Engineer: Which surface of the bacterial ribosomal protein bS18 alanine N-acetyltransferase does this two-helix minibinder cover?

Target: MEMPQKSPKVQIRPMKSEDLPAVLRIERETFSNPWSSRELVAAMEEPDCQAIAGVVDGRLAGYAMAWFLSEEVHIGNLAVAEMHRGKNIGSALLRAILKKAEGAHVARLTLEVRASNEAAQALYRAHGFREVAIRKAYYLRPREDALVMMKGL

Starting binder: SIKEEIIKILKEIIKDLVYIIIDLMHNGNSPDTDEEKDEVKEELKKYRAMRKEVIKLLKEVEQ

Predicted complex (target, then binder):
Amino acid sequence: MEMPQKSPKVQIRPMKSEDLPAVLRIERETFSNPWSSRELVAAMEEPDCQAIAGVVDGRLAGYAMAWFLSEEVHIGNLAVAEMHRGKNIGSALLRAILKKAEGAHVARLTLEVRASNEAAQALYRAHGFREVAIRKAYYLRPREDALVMMKGL
Amino acid sequence: SIKEEIIKILKEIIKDLVYIIIDLMHNGNSPDTDEEKDEVKEELKKYRAMRKEVIKLLKEVEQ
Repeated sequence: MEMPQKSPKVQIRPMKSEDLPAVLRIERETFSNPWSSRELVAAMEEPDCQAIAGVVDGRLAGYAMAWFLSEEVHIGNLAVAEMHRGKNIGSALLRAILKKAEGAHVARLTLEVRASNEAAQALYRAHGFREVAIRKAYYLRPREDALVMMKGL
Repeated sequence: SIKEEIIKILKEIIKDLVYIIIDLMHNGNSPDTDEEKDEVKEELKKYRAMRKEVIKLLKEVEQ
């Protein structure tokens, strides 16, 4: 009865237009310079962009956007709603992207992450990503280096 | 073949355009002023339109 609390069940599915209000809320919580609905819609309409949603108890808990580019997949965005952090939702989203990348026979996945974002870096390292480069002063507001991380498949 | 080489080049252009768009999404969304925000939006619009045209061309060549 007093067993450790389990992570909630996360349903992974394609992102839908109906998800956009919740995605925008997560964007505003997560990033100092969040995307507009128009920018998100434009990305979702790109044929090589795959947008996925992580849903918990019927509510959007996180999302990710990845571009499938011939020999590689680039993860552009991966975010989890503040109230749902610590529940392995980021890991579920990342595993779903990795499964799609394996099915597409790409050679590698890449991403950028703020050098100060230790939680995201730990998530990526746990799934076999490693730092391969630093892009100096890549991010703004605040100005900050990006770590470029890559996973070979 | 010439067709295969054209397809390869178009795919590389599409990839380059995607990285430009992603860089603008990461960096261009931290502008200091409303004018700078409008400039980033216009650049994103330009590169997304350009990418759409190259994808259209790729599909035509692949036929």

Analyst: Binder helix 1 lies across strands bearing the target's Trp67, Glu72 and His74 and reaches loops around Trp35 and Tyr138. Helix 2 faces an acidic stretch with the target's Glu39, Glu46 and Asp48. All structures and binding effects here are computed predictions, not laboratory measurements. Each mutant is compared with the baseline, the best binder so far, and its mutations carry forward only if it improves on that.

Engineer: What happens with K15R in helix 1, plus R51L and I55L in helix 2?

Analyst: They are expected to reduce affinity, though the mutant cannot be placed reliably. In the baseline, Lys15 rests on target Leu69, Arg51 forms salt bridges with target Glu46 and Asp48, and Ile55 grazes target Pro47. Leucine cannot pair with those acids, which may contribute.

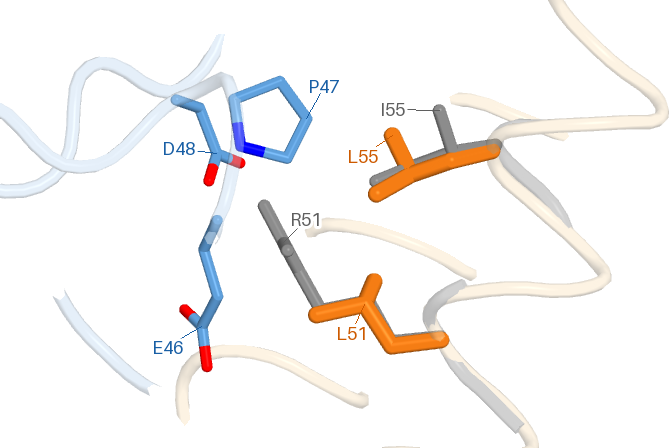
R51L and I55L overlaid on the baseline pose near target Glu46, Pro47 and Asp48, with old side chains gray, new ones orange and target residues blue. The close-ups each come from a single predicted structure, whose polar contacts are dashed; only those that persist from model to model count as bonds in the text.

Engineer: And S30A, in the binder's loop?

Analyst: Predicted affinity stays about level. Serine lies against target Arg141. Alanine does too, adding contact with target Leu140 and a backbone hydrogen bond to Arg141, so the hydroxyl seems dispensable.

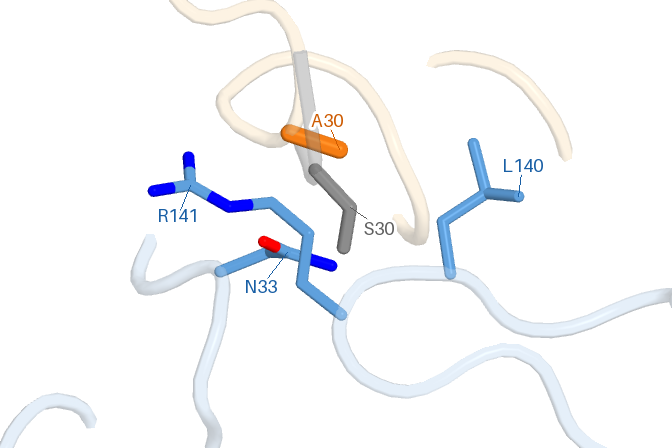
S30A beside target Asn33, Leu140 and Arg141.

Engineer: What does R51H do?

Analyst: It is expected to enhance affinity and becomes the baseline. Arginine's salt bridges give way to a histidine that leans on target Glu46 and hydrogen-bonds to Asp48. A compact polar ring may fit here better than a long, flexible charged chain.

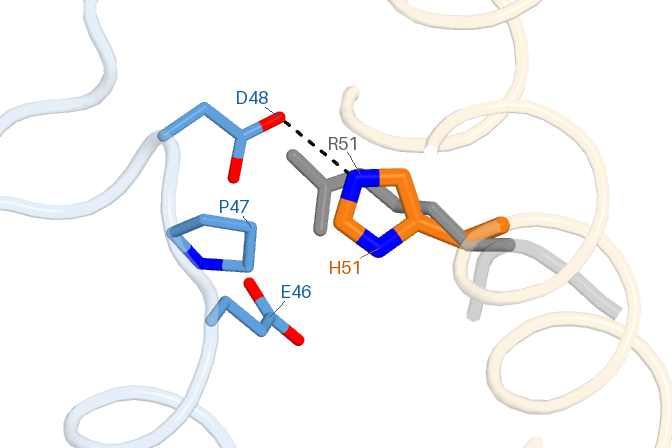
R51H beside target Glu46, Pro47 and Asp48.

Engineer: How about H26N, late in helix 1, with K41Q in helix 2?

Analyst: The pair is expected to help, and both carry forward. Asn26 gives up histidine's hydrogen bond to the target's Gly76 backbone, keeps the one to Tyr138, and adds bonds to Trp35 and, through its own backbone, Asn33. Gln41 hydrogen-bonds to target Glu39, where lysine had no lasting contact. Binder Lys15 loses a salt bridge to target Glu72. Neither mutation can take sole credit.

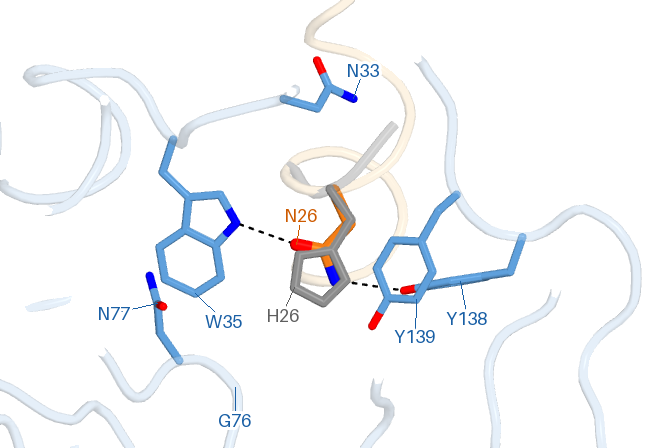
H26N among target Asn33, Trp35, Gly76 and Tyr138.

Engineer: What about K11H and Y19L in helix 1, with H51E?

Analyst: These are expected to hurt badly, and no trustworthy binding arrangement emerges. Baseline Lys11 touches target Ser70, while Tyr19 hydrogen-bonds to target Glu72, His74 and Thr110. Leucine cannot make those bonds, and Glu51 would bring negative charge toward target Glu46 and Asp48. Either could be costly.

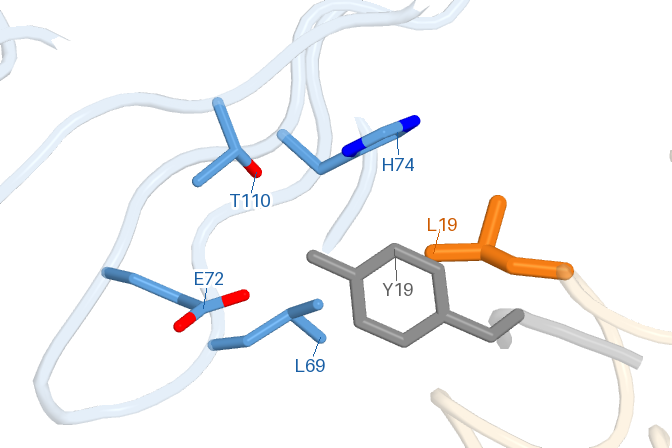
Y19L overlaid on the baseline pose near target Glu72, His74 and Thr110.

Engineer: Suppose S30A comes with Q41K and V54A in helix 2?

Analyst: Little change in affinity is expected. Ala30 loses serine's hydrogen bond to target Asn33 but keeps the backbone bond to Arg141. Lys41 drops the bond to target Glu39, and position 54 stays off the interface. The lost bonds appear inessential here.

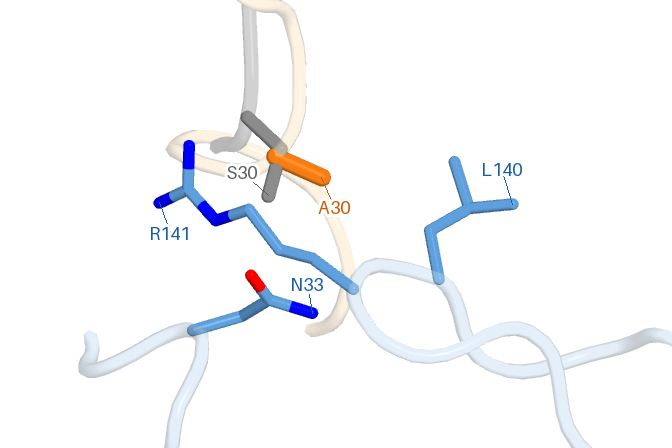
S30A near target Asn33, Leu140 and Arg141.

Engineer: And reverting with H51R?

Analyst: That is expected to reduce affinity. Arginine forms a salt bridge with target Asp48 but loses histidine's contact with Glu46, and binder Ile55 leaves target Pro47. Charge pairing apparently does not make up for the poorer fit.

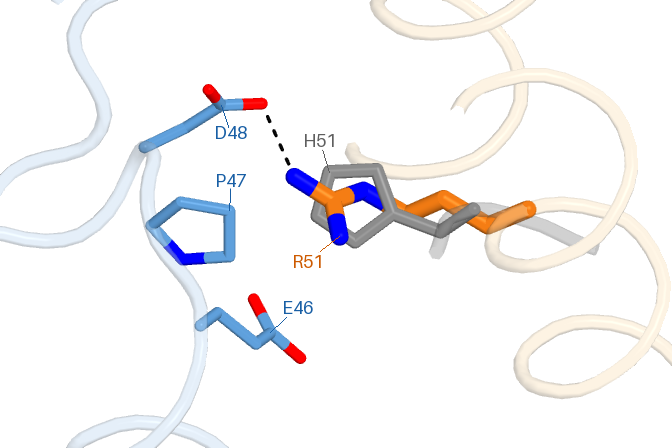
H51R near target Glu46, Pro47 and Asp48.

Engineer: How do V18L and I22Y, midway along helix 1, fare with I55M?

Analyst: A large loss of affinity is expected, with the binder's placement uncertain. In the baseline, Val18 and Ile22 sit against target Trp67, Val18 also meets Leu69, and Ile55 meets Pro47. Larger side chains may crowd the strands, but the culprit is unresolved.

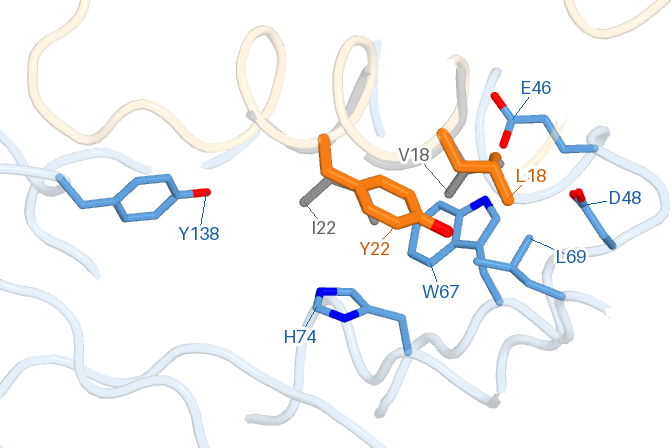
I22Y and V18L overlaid on the baseline pose near target Trp67, Leu69 and His74.

Engineer: What follows from N27I, at the end of helix 1, with R48K and H51Y?

Analyst: The combination is expected to hurt severely. Ile27 loses asparagine's hydrogen bond to the target's Tyr138 backbone. Lys48 retains arginine's salt bridge with target Glu46, but Tyr51 leaves the acidic patch for target Leu69 and Ser70. The binder repositions, separating its Val18 from target Trp67 and its Tyr19 from Glu72.

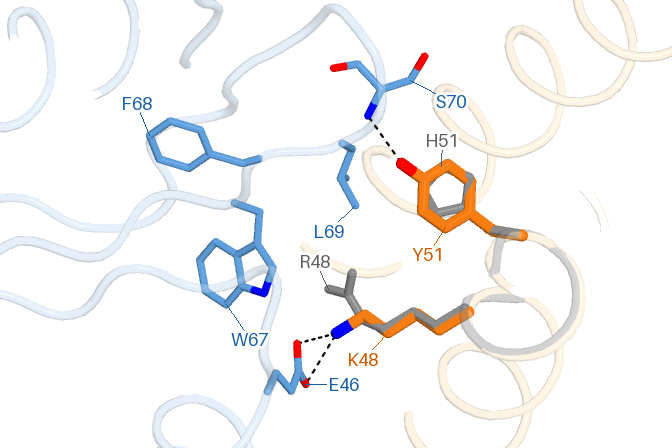
R48K and H51Y near target Glu46, Leu69 and Ser70, with the old binder overlaid on the new pose.

Engineer: And N26H, H51R and V54A together?

Analyst: They are expected to reduce affinity sharply. His26 trades the bond to target Trp35 for one to the Gly76 backbone, Arg51 pairs with target Glu46 and Asp48, and Ala54 stays clear. These plausible contacts do not explain so large a drop, though the direction fits the earlier results at 26 and 51.

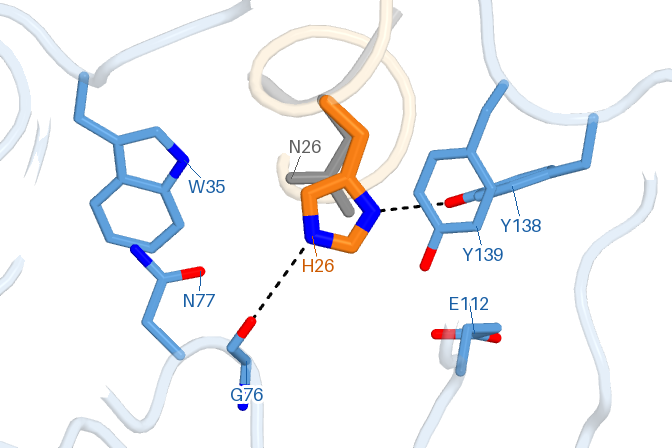
N26H among target Trp35, Gly76, Tyr138 and Tyr139.

Engineer: What about Y19W and N27F, with L44V in helix 2?

Analyst: This mutant is expected to hurt considerably. Trp19 touches target Thr110 but loses tyrosine's hydrogen bonds. Phe27 moves from target Tyr138 to Trp35, Trp67 and His74, and Val44 loses leucine's contact with target Glu39. Binder Val18 and Ile22 come off Trp67, so the new aromatic contacts seem to come at the cost of the original seating.

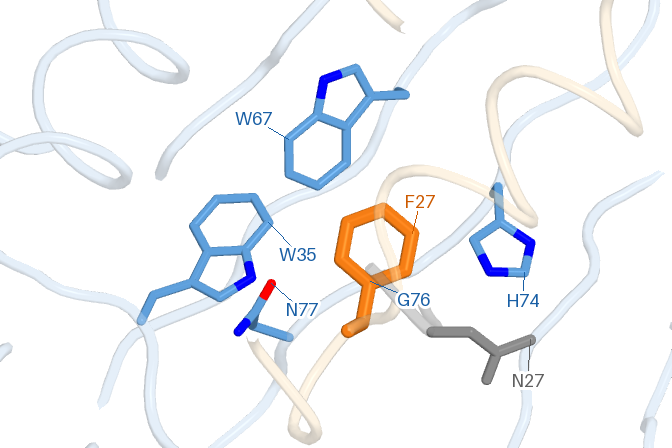
N27F near target Trp35, Trp67 and His74, with the old binder overlaid on the new pose.

Engineer: How does D23E in helix 1 do with Q41H and I55S?

Analyst: The set is expected neither to help nor to hurt. Glu23 stays against target Tyr138 but loses aspartate's hydrogen bond to it and the salt bridge to Arg135. His41 keeps the bond to target Glu39 and adds contact with Arg38, while Ser55 still meets target Pro47. Gains and losses may cancel.

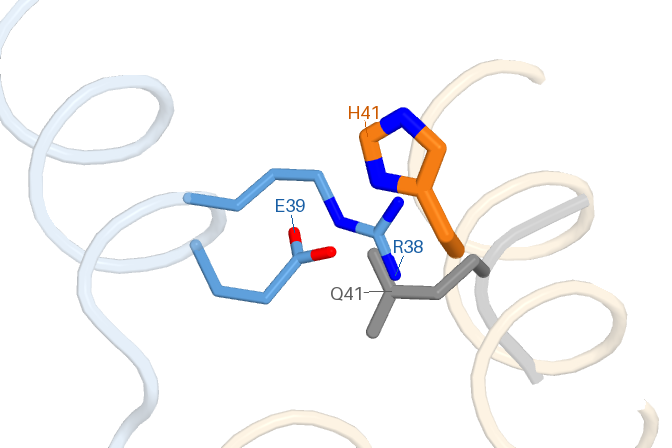
Q41H beside target Arg38 and Glu39.

Engineer: And V18E and M25F in helix 1, with D32Q in the loop?

Analyst: Affinity is expected to fall steeply. Glu18 leaves target Trp67 and hydrogen-bonds to Ser70. Phe25 keeps methionine's contacts with target Trp35 and Trp67 and reaches Ala42 and Ala43. Gln32 swaps a salt bridge with target Arg141 for a bond to Asn33. The binder settles differently, perhaps because a charge suits valine's nonpolar site poorly.

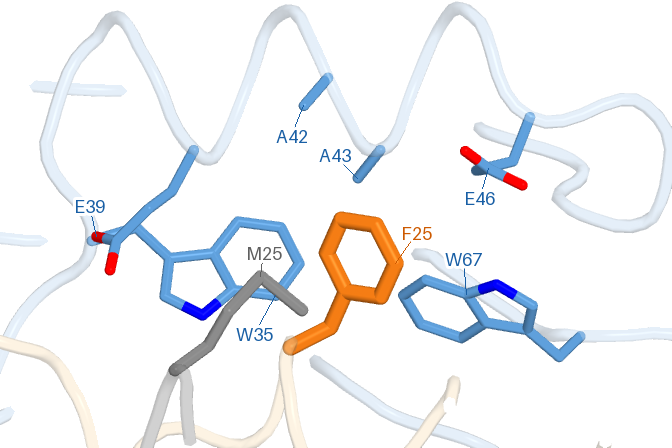
M25F among target Trp35, Ala42, Ala43 and Trp67.

Engineer: What does I22V do alone?

Analyst: It is expected to leave affinity essentially unchanged. Valine retains isoleucine's contact with target Trp67 and also meets His74, so the extra carbon seems unnecessary.

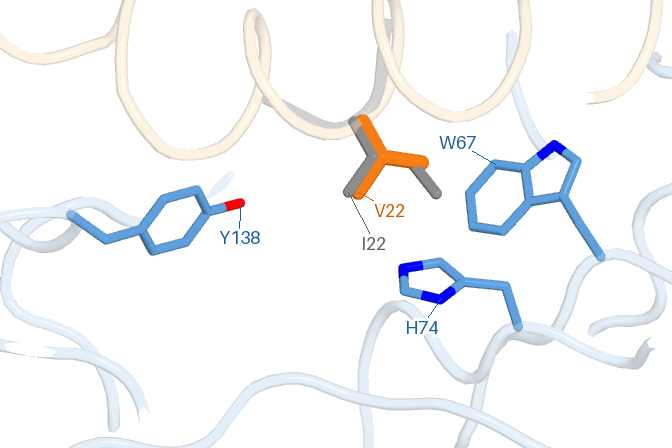
I22V beside target Trp67 and His74.

Engineer: How about V18L with R48W?

Analyst: Together they are expected to hurt. Leu18 keeps valine's contacts with target Trp67 and Leu69. Trp48 spreads over target Ala42, Ala43, Glu46 and Trp67 but forfeits arginine's salt bridge to Glu46. Either that loss or crowding at 18 could be responsible.

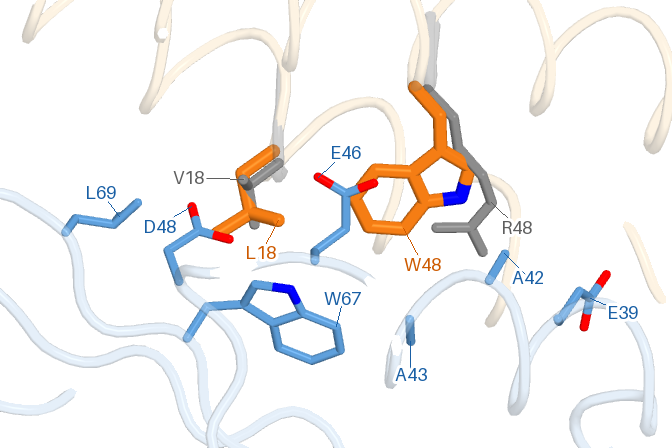
R48W and V18L near target Ala42, Glu46, Trp67 and Leu69.

Engineer: And N27M?

Analyst: No clear effect on affinity is expected. Methionine stays against target Tyr138 without asparagine's hydrogen bond to its backbone. That suggests losing this bond does not alone explain the mutants containing N27I or N27F.

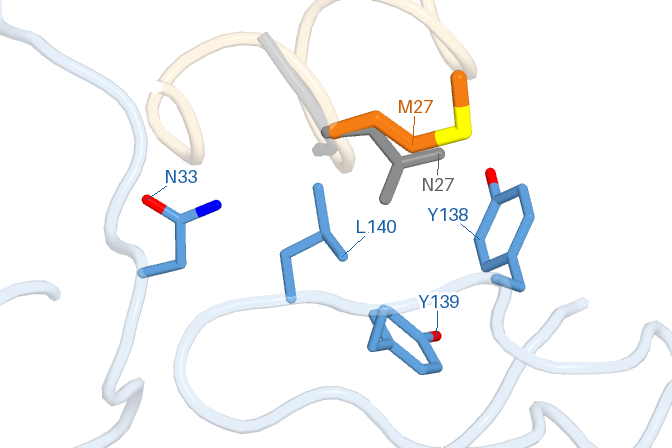
N27M near target Tyr138, Tyr139 and Leu140.

Engineer: What happens with P31E in the loop and H51N?

Analyst: The pair is expected to reduce affinity. Position 31 only brushes target Arg141 either way. Asn51 keeps the hydrogen bond to target Asp48 but loses the contact with Glu46. The ring may matter, although removing proline could also loosen the binder's loop.

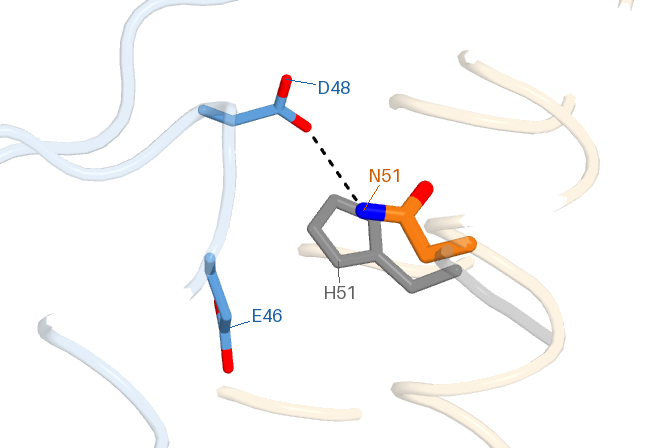
H51N beside target Glu46 and Asp48.

Engineer: What about I22V with G28A and S30A in the loop?

Analyst: This combination is expected to enhance affinity and becomes the baseline. Val22 adds target His74 to its Trp67 contact. Ala28 grazes target Glu39, where glycine had no stable partner, and Ala30 loses the bond to target Asn33 but stays against Leu140 and Arg141. Binder Asn27 gains contact with Leu140, and Gln41 with target Arg38. I22V and S30A were each neutral alone, so replacing glycine may steady the loop, but G28A is never isolated.

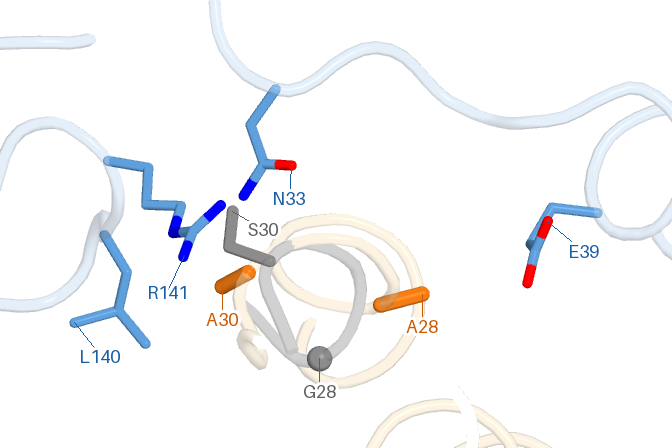
S30A and G28A near target Asn33, Glu39, Leu140 and Arg141.

Engineer: And H51R on this baseline?

Analyst: It is expected to hurt greatly. Salt bridges to target Glu46 and Asp48 replace histidine's contacts, while binder Ile55 again loses target Pro47. Arginine may disturb how this end of helix 2 sits.

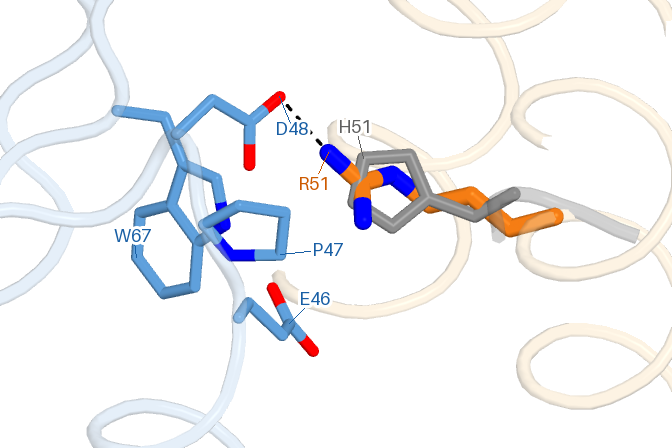
H51R near target Glu46, Pro47, Asp48 and Trp67.

Engineer: Which design is best overall?

Analyst: The one carrying I22V, H26N, G28A, S30A, K41Q and R51H. It is predicted to bind far better than the start, with a confidently modelled interface.

Final binder: SIKEEIIKILKEIIKDLVYIIVDLMNNANAPDTDEEKDEVQEELKKYRAMHKEVIKLLKEVEQ

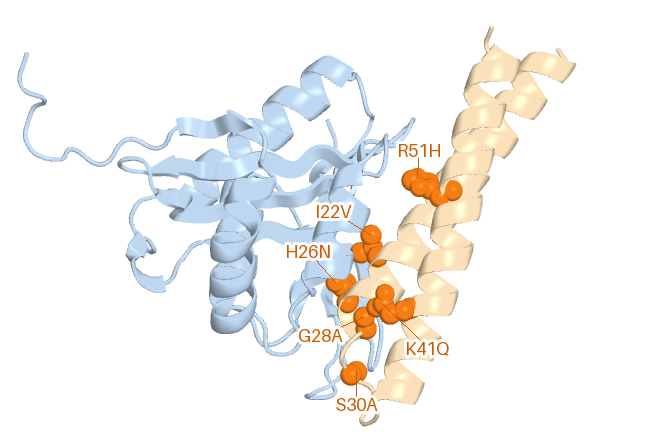
The final complex, with the target pale blue, the binder pale orange and side chains that differ from the start as orange spheres.

Engineer: So what does this target want from a binder?

Analyst: On helix 1, the predictions favor compact nonpolar residues at 18 and 22 against target Trp67, methionine at 25 between Trp35 and Trp67, tyrosine at 19 bonding to Glu72 and Thr110, and asparagine at 26 bridging Trp35 and Tyr138. The favored loop has alanines at 28 and 30, with Asp32 paired to target Arg141. On helix 2, they favor Arg48 opposite target Glu46 and, most clearly, histidine at 51 beside Glu46 and Asp48. Positions 23, 41 and 55 appear more tolerant.

They disfavor arginine at 51 despite its salt bridges. They also argue against replacing Tyr19, adding bulk at 18, 22, 25 or 48, or putting charge at 18, although that evidence comes only from combined mutations.